A tyrosine on a helix, ringed by binder side chains, is the landmark of this site on a bacterial uracil-DNA glycosylase-like domain-containing protein. Nearby lie a phenylalanine, several arginines and a stretch of backbone open to hydrogen bonding.

Target sequence: MFSNKVLRFLFNLKLPFALQNGVEVLDAHQRKDVQQACTAFYKKYYNDNSKRHTLIGINPGRFGGGITGIPFTDPIRLEKNCGINNDFQKKQELSSVFIYDMIDAYGGSEAFYKHFYITAMSPLGFIRNGKNLNYYDDKVLLKDIQPFIIDCMQQQIDFGLKTDVCFCIGEGENLKYLQKLNNEHKWFNRIETLPHPRFVMQYRLKRKEEFIESYISKLKSVV

Starting minibinder, 65 residues: MEYTIDENNPDETVMDQLYALYQRLRAEGKMTAEEAIEVVFDLGGKHLDFDPFDEFVEKYGLKKQ

The predicted pose of the binder on its target:
Amino acid sequence: MFSNKVLRFLFNLKLPFALQNGVEVLDAHQRKDVQQACTAFYKKYYNDNSKRHTLIGINPGRFGGGITGIPFTDPIRLEKNCGINNDFQKKQELSSVFIYDMIDAYGGSEAFYKHFYITAMSPLGFIRNGKNLNYYDDKVLLKDIQPFIIDCMQQQIDFGLKTDVCFCIGEGENLKYLQKLNNEHKWFNRIETLPHPRFVMQYRLKRKEEFIESYISKLKSVV
Amino acid sequence: MEYTIDENNPDETVMDQLYALYQRLRAEGKMTAEEAIEVVFDLGGKHLDFDPFDEFVEKYGLKKQ
Repeated sequence: MFSNKVLRFLFNLKLPFALQNGVEVLDAHQRKDVQQACTAFYKKYYNDNSKRHTLIGINPGRFGGGITGIPFTDPIRLEKNCGINNDFQKKQELSSVFIYDMIDAYGGSEAFYKHFYITAMSPLGFIRNGKNLNYYDDKVLLKDIQPFIIDCMQQQIDFGLKTDVCFCIGEGENLKYLQKLNNEHKWFNRIETLPHPRFVMQYRLKRKEEFIESYISKLKSVV
Repeated sequence: MEYTIDENNPDETVMDQLYALYQRLRAEGKMTAEEAIEVVFDLGGKHLDFDPFDEFVEKYGLKKQ
């Protein structure tokens, strides 16, 4: 079952070393309440053997995946859009709002997750000085975790993901790094791009529906 | 007319090129600030994820939408 492969992967995520330069890891999957929420989520949508295309974000944020352990899924979306009750602190993540508005327009969570698996270049998130830190924001961090990034991508592909195309979320640094690693490891035949949800919500909010339509057009082209 | 960024430019960052474009659009009298910002944000979003773009916006006093 695809769900069991994902859950095993998530519950064994860890870095075997301390990070440098004041960087702390968002290690949500070690908490029992997060494990229960992840089990409910992946059993609901991924309890089959279907092969899926992959959306690849940057890393979990402290208000979404950093709380729930589920990519682009804050506690509010987890309850409202996925129907999974939880006692997490109800933080809202702008990226989660955009992604679930897009998922609703696609046809709902069941229809979307039947065909798509969401992950990130780093399945563990990072903070420094109380703020989100992207894996590429600190060169020492990136160098230290590159073997972890590579190992995590390979493990997830081995779940049985489709490799003809993936969808990179973010057209800047995340895309450049994914392209670099993909040239070396040949994971995917082609990389399509999607603008990052936080860019849309912070700088293109009045055009949100235009970006949702673009997402759906690209995603449905492979189904 | 399309505007481009050279990510391999050894002398200018993506942020430097975006600000230079903003200044040209404003100085030529072609565009209001709002119009120039739309061009810069459309182009910038294809080269920056969001954190460096947050920094660009703050550095140059541009409005968020």

All structures and binding effects here come from computer prediction, not measurement. Each mutant makes substitutions in the binder and is compared with the best design so far.

## Ile37Leu and Phe41His

Binder Ile37 grazes target Arg204, while Phe41 rests against target Tyr203 and Arg204. What do Ile37Leu and Phe41His do together?

The mutant is predicted to diminish binding and cannot be placed reliably. The smaller, more polar histidine may cover Tyr203 poorly, though either substitution could be responsible.

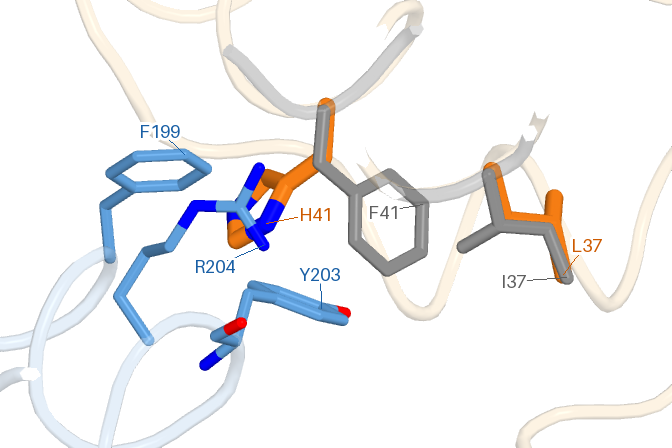
Phe41His and Ile37Leu overlaid on the earlier pose, with old side chains gray, new ones orange, and target Phe199, Tyr203 and Arg204 blue. These views use one predicted model apiece and draw its polar contacts as dashes; some don't hold up in repeat predictions, and the text doesn't count them.

## Lys64Asp and Gln65Phe

The binder's terminal Lys64 and Gln65 both lean on target Tyr203. How does Lys64Asp with Gln65Phe fare?

This pair is predicted to diminish binding, leaving the docking uncertain. Aspartate may be too short to replace lysine against the ring.

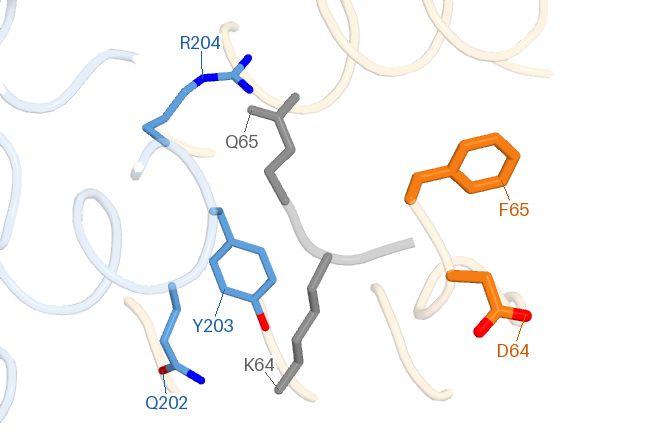
Lys64Asp and Gln65Phe superimposed on the earlier pose beside target Gln202, Tyr203 and Arg204.

## Ile37Phe

Binder Ile37 only brushes target Arg204. What follows from Ile37Phe alone?

Predicted binding diminishes, and no dependable arrangement emerges. So faint a contact does not explain the loss.

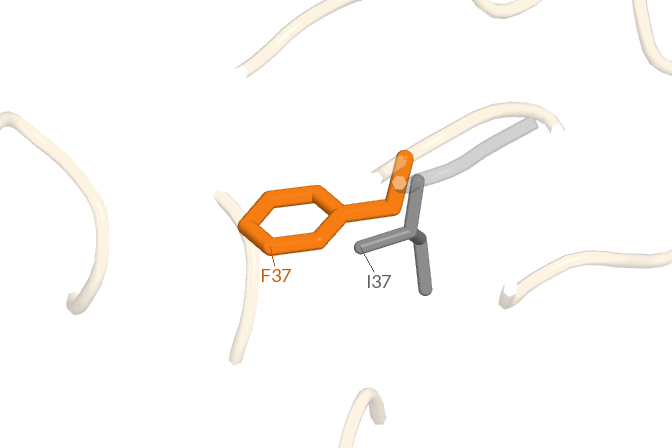
Ile37Phe overlaid on the earlier pose, with no target residue near enough to draw.

## Asp49Lys

Asp49, in a binder loop, hydrogen-bonds to target Tyr136 and the backbone from Glu171 to Asn174. What is the effect of Asp49Lys?

It is predicted to diminish binding, with no trustworthy placement. Backbone amides at the start of a target helix probably suit a carboxylate, despite the negative Glu173 nearby.

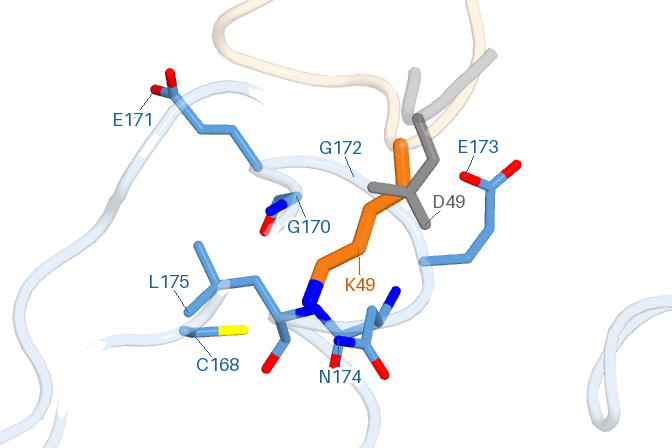
Asp49Lys on the earlier pose, beside target Gly170 through Leu175.

## Gly45Val and Phe50Asp

Binder Gly45 skims target Glu171 and Phe199, and Phe50 sits against target Ile58, His196 and Arg198. What comes of Gly45Val with Phe50Asp?

Together they are predicted to diminish binding, and the pose is unresolved. Burying a charge in place of Phe50 may be costly, but valine could also contribute.

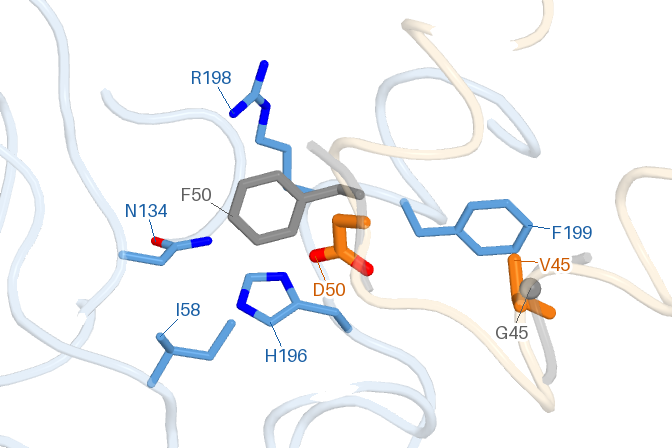
Phe50Asp and Gly45Val on the earlier pose, near target Ile58, His196, Arg198 and Phe199.

## Phe41Gln and Asp54Tyr

Binder Phe41 and Asp54 both contact target Tyr203, and Asp54 forms a salt bridge with target Arg198. How do Phe41Gln and Asp54Tyr perform?

Modelled binding diminishes, without a credible docking. Losing the ring at 41, the charge at 54, or both could account for it.

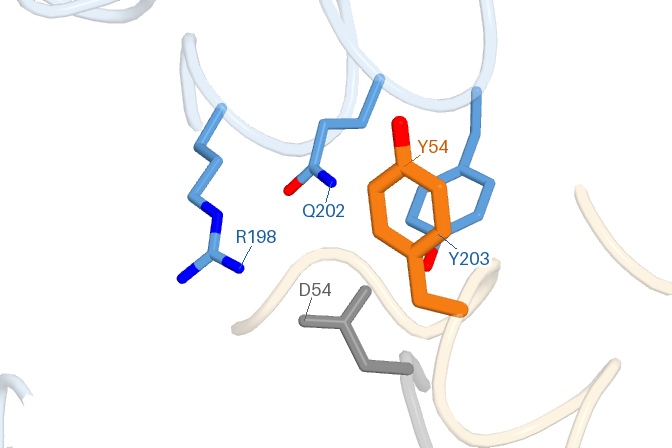
Asp54Tyr on the earlier pose, facing target Arg198, Gln202 and Tyr203.

## Phe41Tyr and Lys46Tyr

In the binder's second helix, Phe41 meets target Tyr203 and Arg204, while Lys46 hardly reaches target Glu171. What about Phe41Tyr with Lys46Tyr?

The substitutions are predicted to diminish binding and leave the placement doubtful. An added hydroxyl at 41 may fit poorly, though its effect is not isolated.

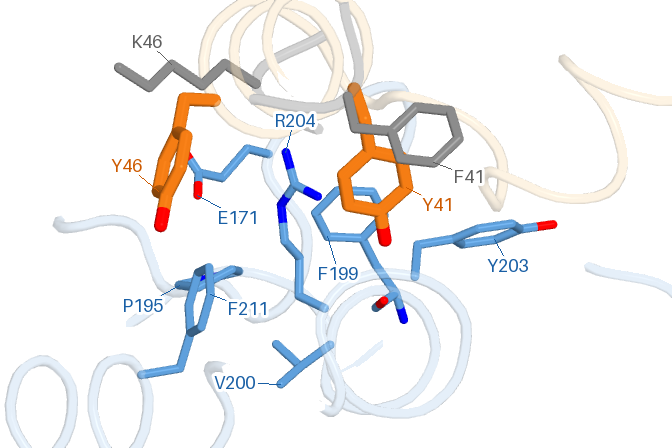
Phe41Tyr and Lys46Tyr on the earlier pose, with target Glu171, Phe199, Tyr203 and Arg204.

## Phe41Glu and Asp51His

Binder Phe41 covers target Tyr203, and Asp51 engages target Asn134 and Arg198. Where do Phe41Glu and Asp51His lead?

They are predicted to diminish binding, with no reliable complex. Lost aromatic packing and a lost salt bridge are both plausible causes.

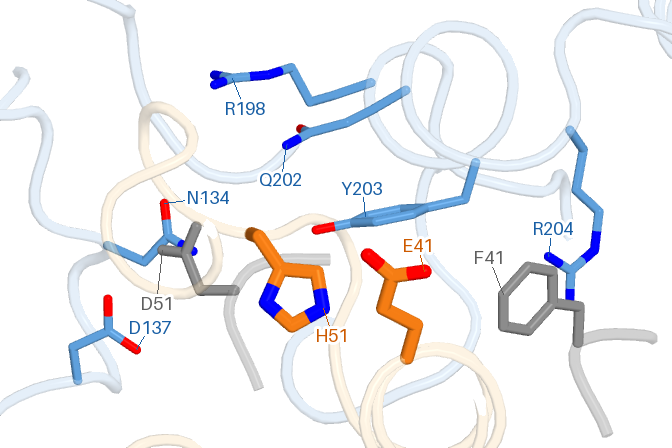
Asp51His and Phe41Glu with target Asn134, Arg198, Tyr203 and Arg204.

## Asp42Val and Asp51Glu

Binder Asp42 pairs with target Arg204 and Arg207, as Asp51 does with target Arg198. What happens with Asp42Val and Asp51Glu?

Binding is predicted to diminish, and the geometry is uncertain. Valine cannot form salt bridges, and the longer glutamate may be misaligned.

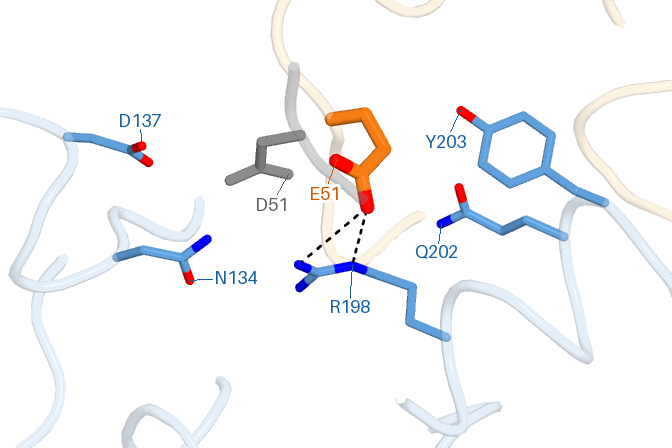
Asp51Glu near target Asn134, Asp137 and Arg198.

## Glu38Asp and Pro52Arg

Binder Glu38 forms salt bridges with target Arg204 and Arg207, while Pro52 grazes target Glu173. How does Glu38Asp with Pro52Arg compare?

This mutant is predicted to boost binding and replaces the start as the best design so far. Asp38 keeps Arg204 but loses Arg207, and binder Gln65 leaves Tyr203. Arg52 forms salt bridges with target Asp137 and Glu173. Matching those acids may help, though neither substitution is tested alone.

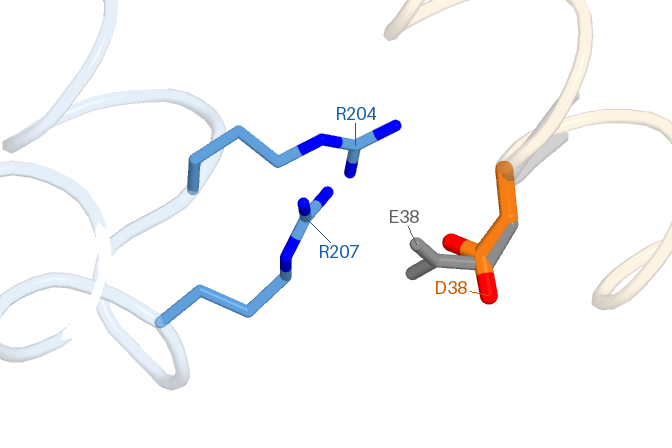
Glu38Asp beside target Arg204 and Arg207.

## Asp16Glu and Phe50Ile

Binder Asp16 makes no lasting target contact, whereas Phe50 now touches target Ile58, His196, Arg198 and Phe199. What do Asp16Glu and Phe50Ile change?

They are predicted to boost binding greatly, and both are carried forward. Ile50 trades Ile58 for target Tyr203, while Glu16 still lacks a steady partner. Binder Asp51 regains its bridge to Arg198 and escapes the like charge of target Asp137. Isoleucine may fit this surface better, although Glu16 could contribute indirectly.

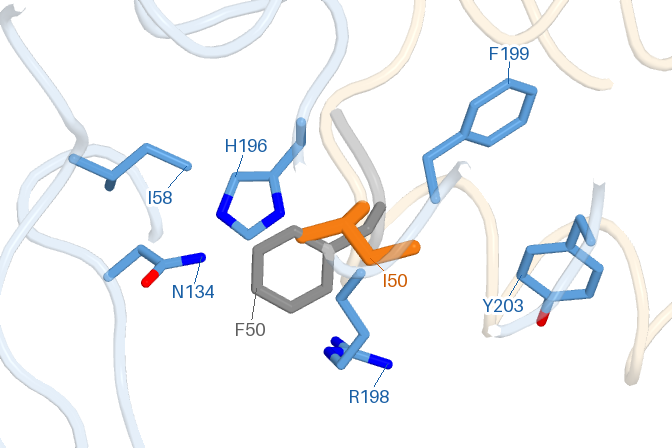
Phe50Ile among target Ile58, His196, Arg198, Phe199 and Tyr203.

## Asp42Gln and Asp49Ile

Binder Asp42 pairs with target Arg204 and Arg207, and Asp49 holds the target backbone around Gly172. What results from Asp42Gln with Asp49Ile?

The pair is predicted to diminish binding sharply, and no convincing pose remains. Removing both carboxylates probably undoes separate polar anchors.

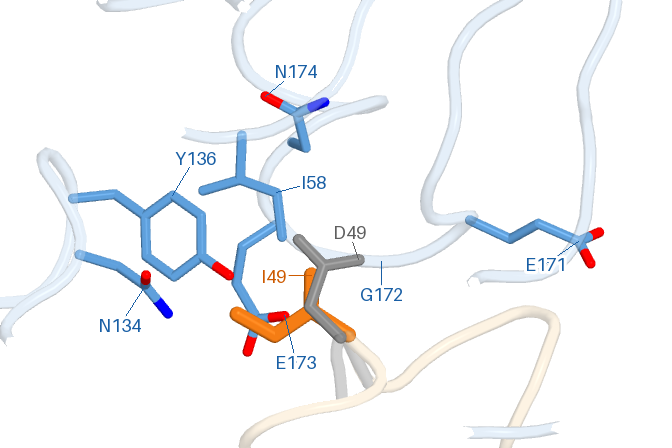
Asp49Ile on the earlier pose, near target Tyr136 and Glu171 through Asn174.

## Gly45Val and Val57Leu

Binder Gly45 lightly touches target Glu171 and Phe199, and Val57 lies against target Tyr203. How do Gly45Val and Val57Leu fare?

Predicted binding diminishes greatly, with the binder's position unsettled. Either larger side chain might crowd the interface.

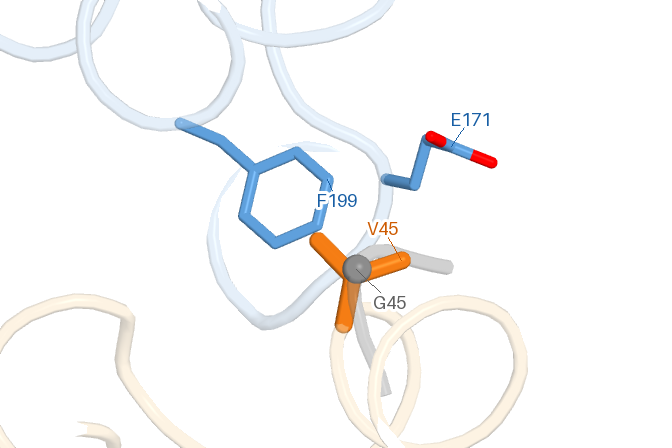
Gly45Val beside target Glu171 and Phe199.

## Glu7Arg and Phe41Asp

Binder Glu7 now just brushes target Lys176, while Phe41 presses on target Tyr203 and Arg204. What follows from Glu7Arg with Phe41Asp?

The mutant is predicted to diminish binding steeply. Asp41 loses Tyr203 and merely skims target Phe199 and Arg204, Arg7 grazes target Glu171 and Lys176, and binder Asp38 loses its salt bridge. Lost packing probably contributes, though the charge reversal at 7 may too.

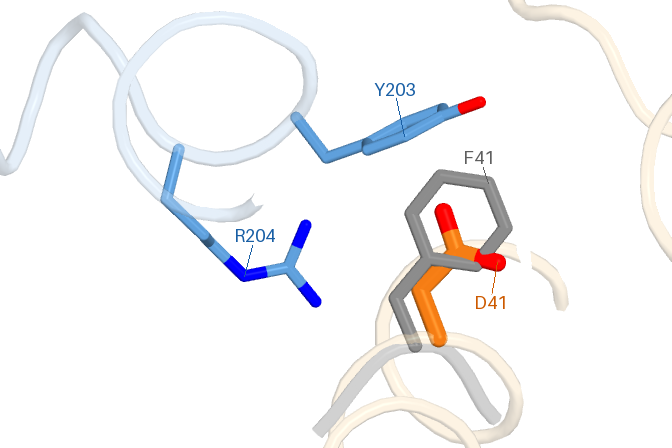
Phe41Asp with target Tyr203 and Arg204.

## Phe41Met

The ring of binder Phe41 lies against target Tyr203 and Arg204. What does Phe41Met do by itself?

It is predicted to diminish binding. Methionine keeps the same partners, so contacts alone do not explain this. A flat, rigid ring may fit better than a flexible chain.

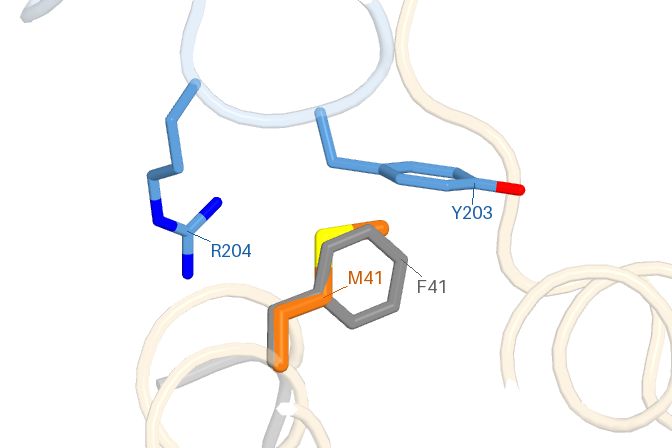
Phe41Met against target Tyr203 and Arg204.

## Ile37Trp and Phe53Tyr

Binder Ile37 scarcely meets target Arg204, and Phe53 nestles against target Phe199 and Tyr203. What is the effect of Ile37Trp with Phe53Tyr?

These substitutions are predicted to diminish binding greatly, and the docking is unreliable. Bulk at 37, recalling Ile37Phe, or a buried hydroxyl at 53 may be responsible.

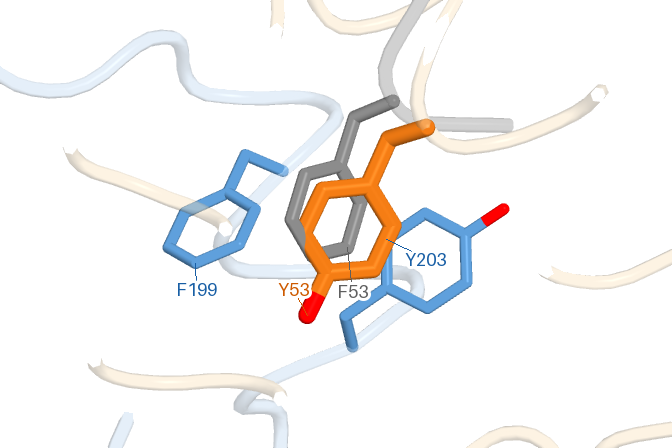
Phe53Tyr next to target Phe199 and Tyr203.

## Gly45Pro

Gly45, late in the binder's second helix, skims target Glu171 and Phe199. How does Gly45Pro perform?

It is predicted to boost binding and is kept. Pro45 settles against Phe199, while binder Phe41 loses contact with target Arg204. Proline often disrupts helices, but here its compact ring may add packing and rigidity that branched valine, tried only in pairs, might not supply.

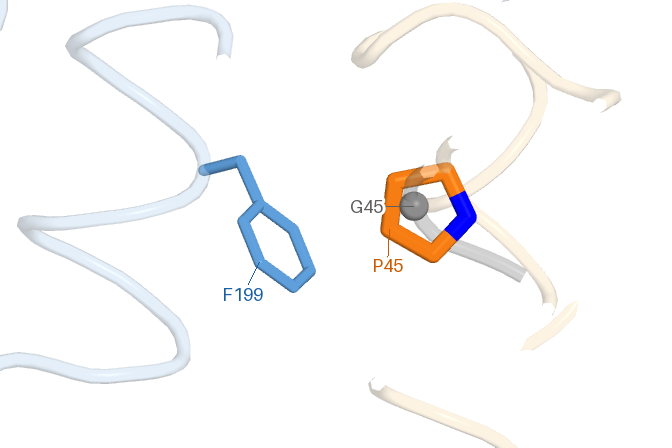
Gly45Pro beside target Phe199.

## What this target wants

The overall best design carries Asp16Glu, Glu38Asp, Gly45Pro, Phe50Ile and Pro52Arg. Together they are predicted to boost binding greatly over the start, with a confidently modelled interface.

Final sequence: MEYTIDENNPDETVMEQLYALYQRLRAEGKMTAEEAIDVVFDLGPKHLDIDRFDEFVEKYGLKKQ

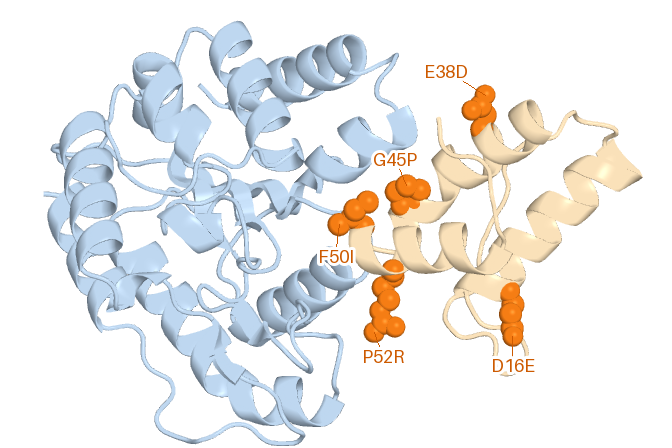
The final complex, with the target pale blue, the binder pale orange and substituted side chains as orange spheres.

The predictions favor a nonpolar cover over target Phe199 and Tyr203, built from binder Phe41, Pro45, Ile50, Phe53 and Val57. Beside it, they favor aspartate at 49 to hydrogen-bond with target Tyr136 and the backbone from Gly172 to Asn174.

Complementary charges surround this core. Binder Asp38 and Asp42 meet target Arg204, with Asp42 also reaching Arg207. Binder Asp51 and Asp54 meet target Arg198, Glu7 meets target Lys176, and Arg52 meets target Asp137.

Single substitutions argue against lysine at 49, methionine at 41 and phenylalanine at 37. Less certainly, predictions for paired substitutions discourage polar residues at 41, 50 and 53, valine at 45, and removal of the acids that face the target's arginines.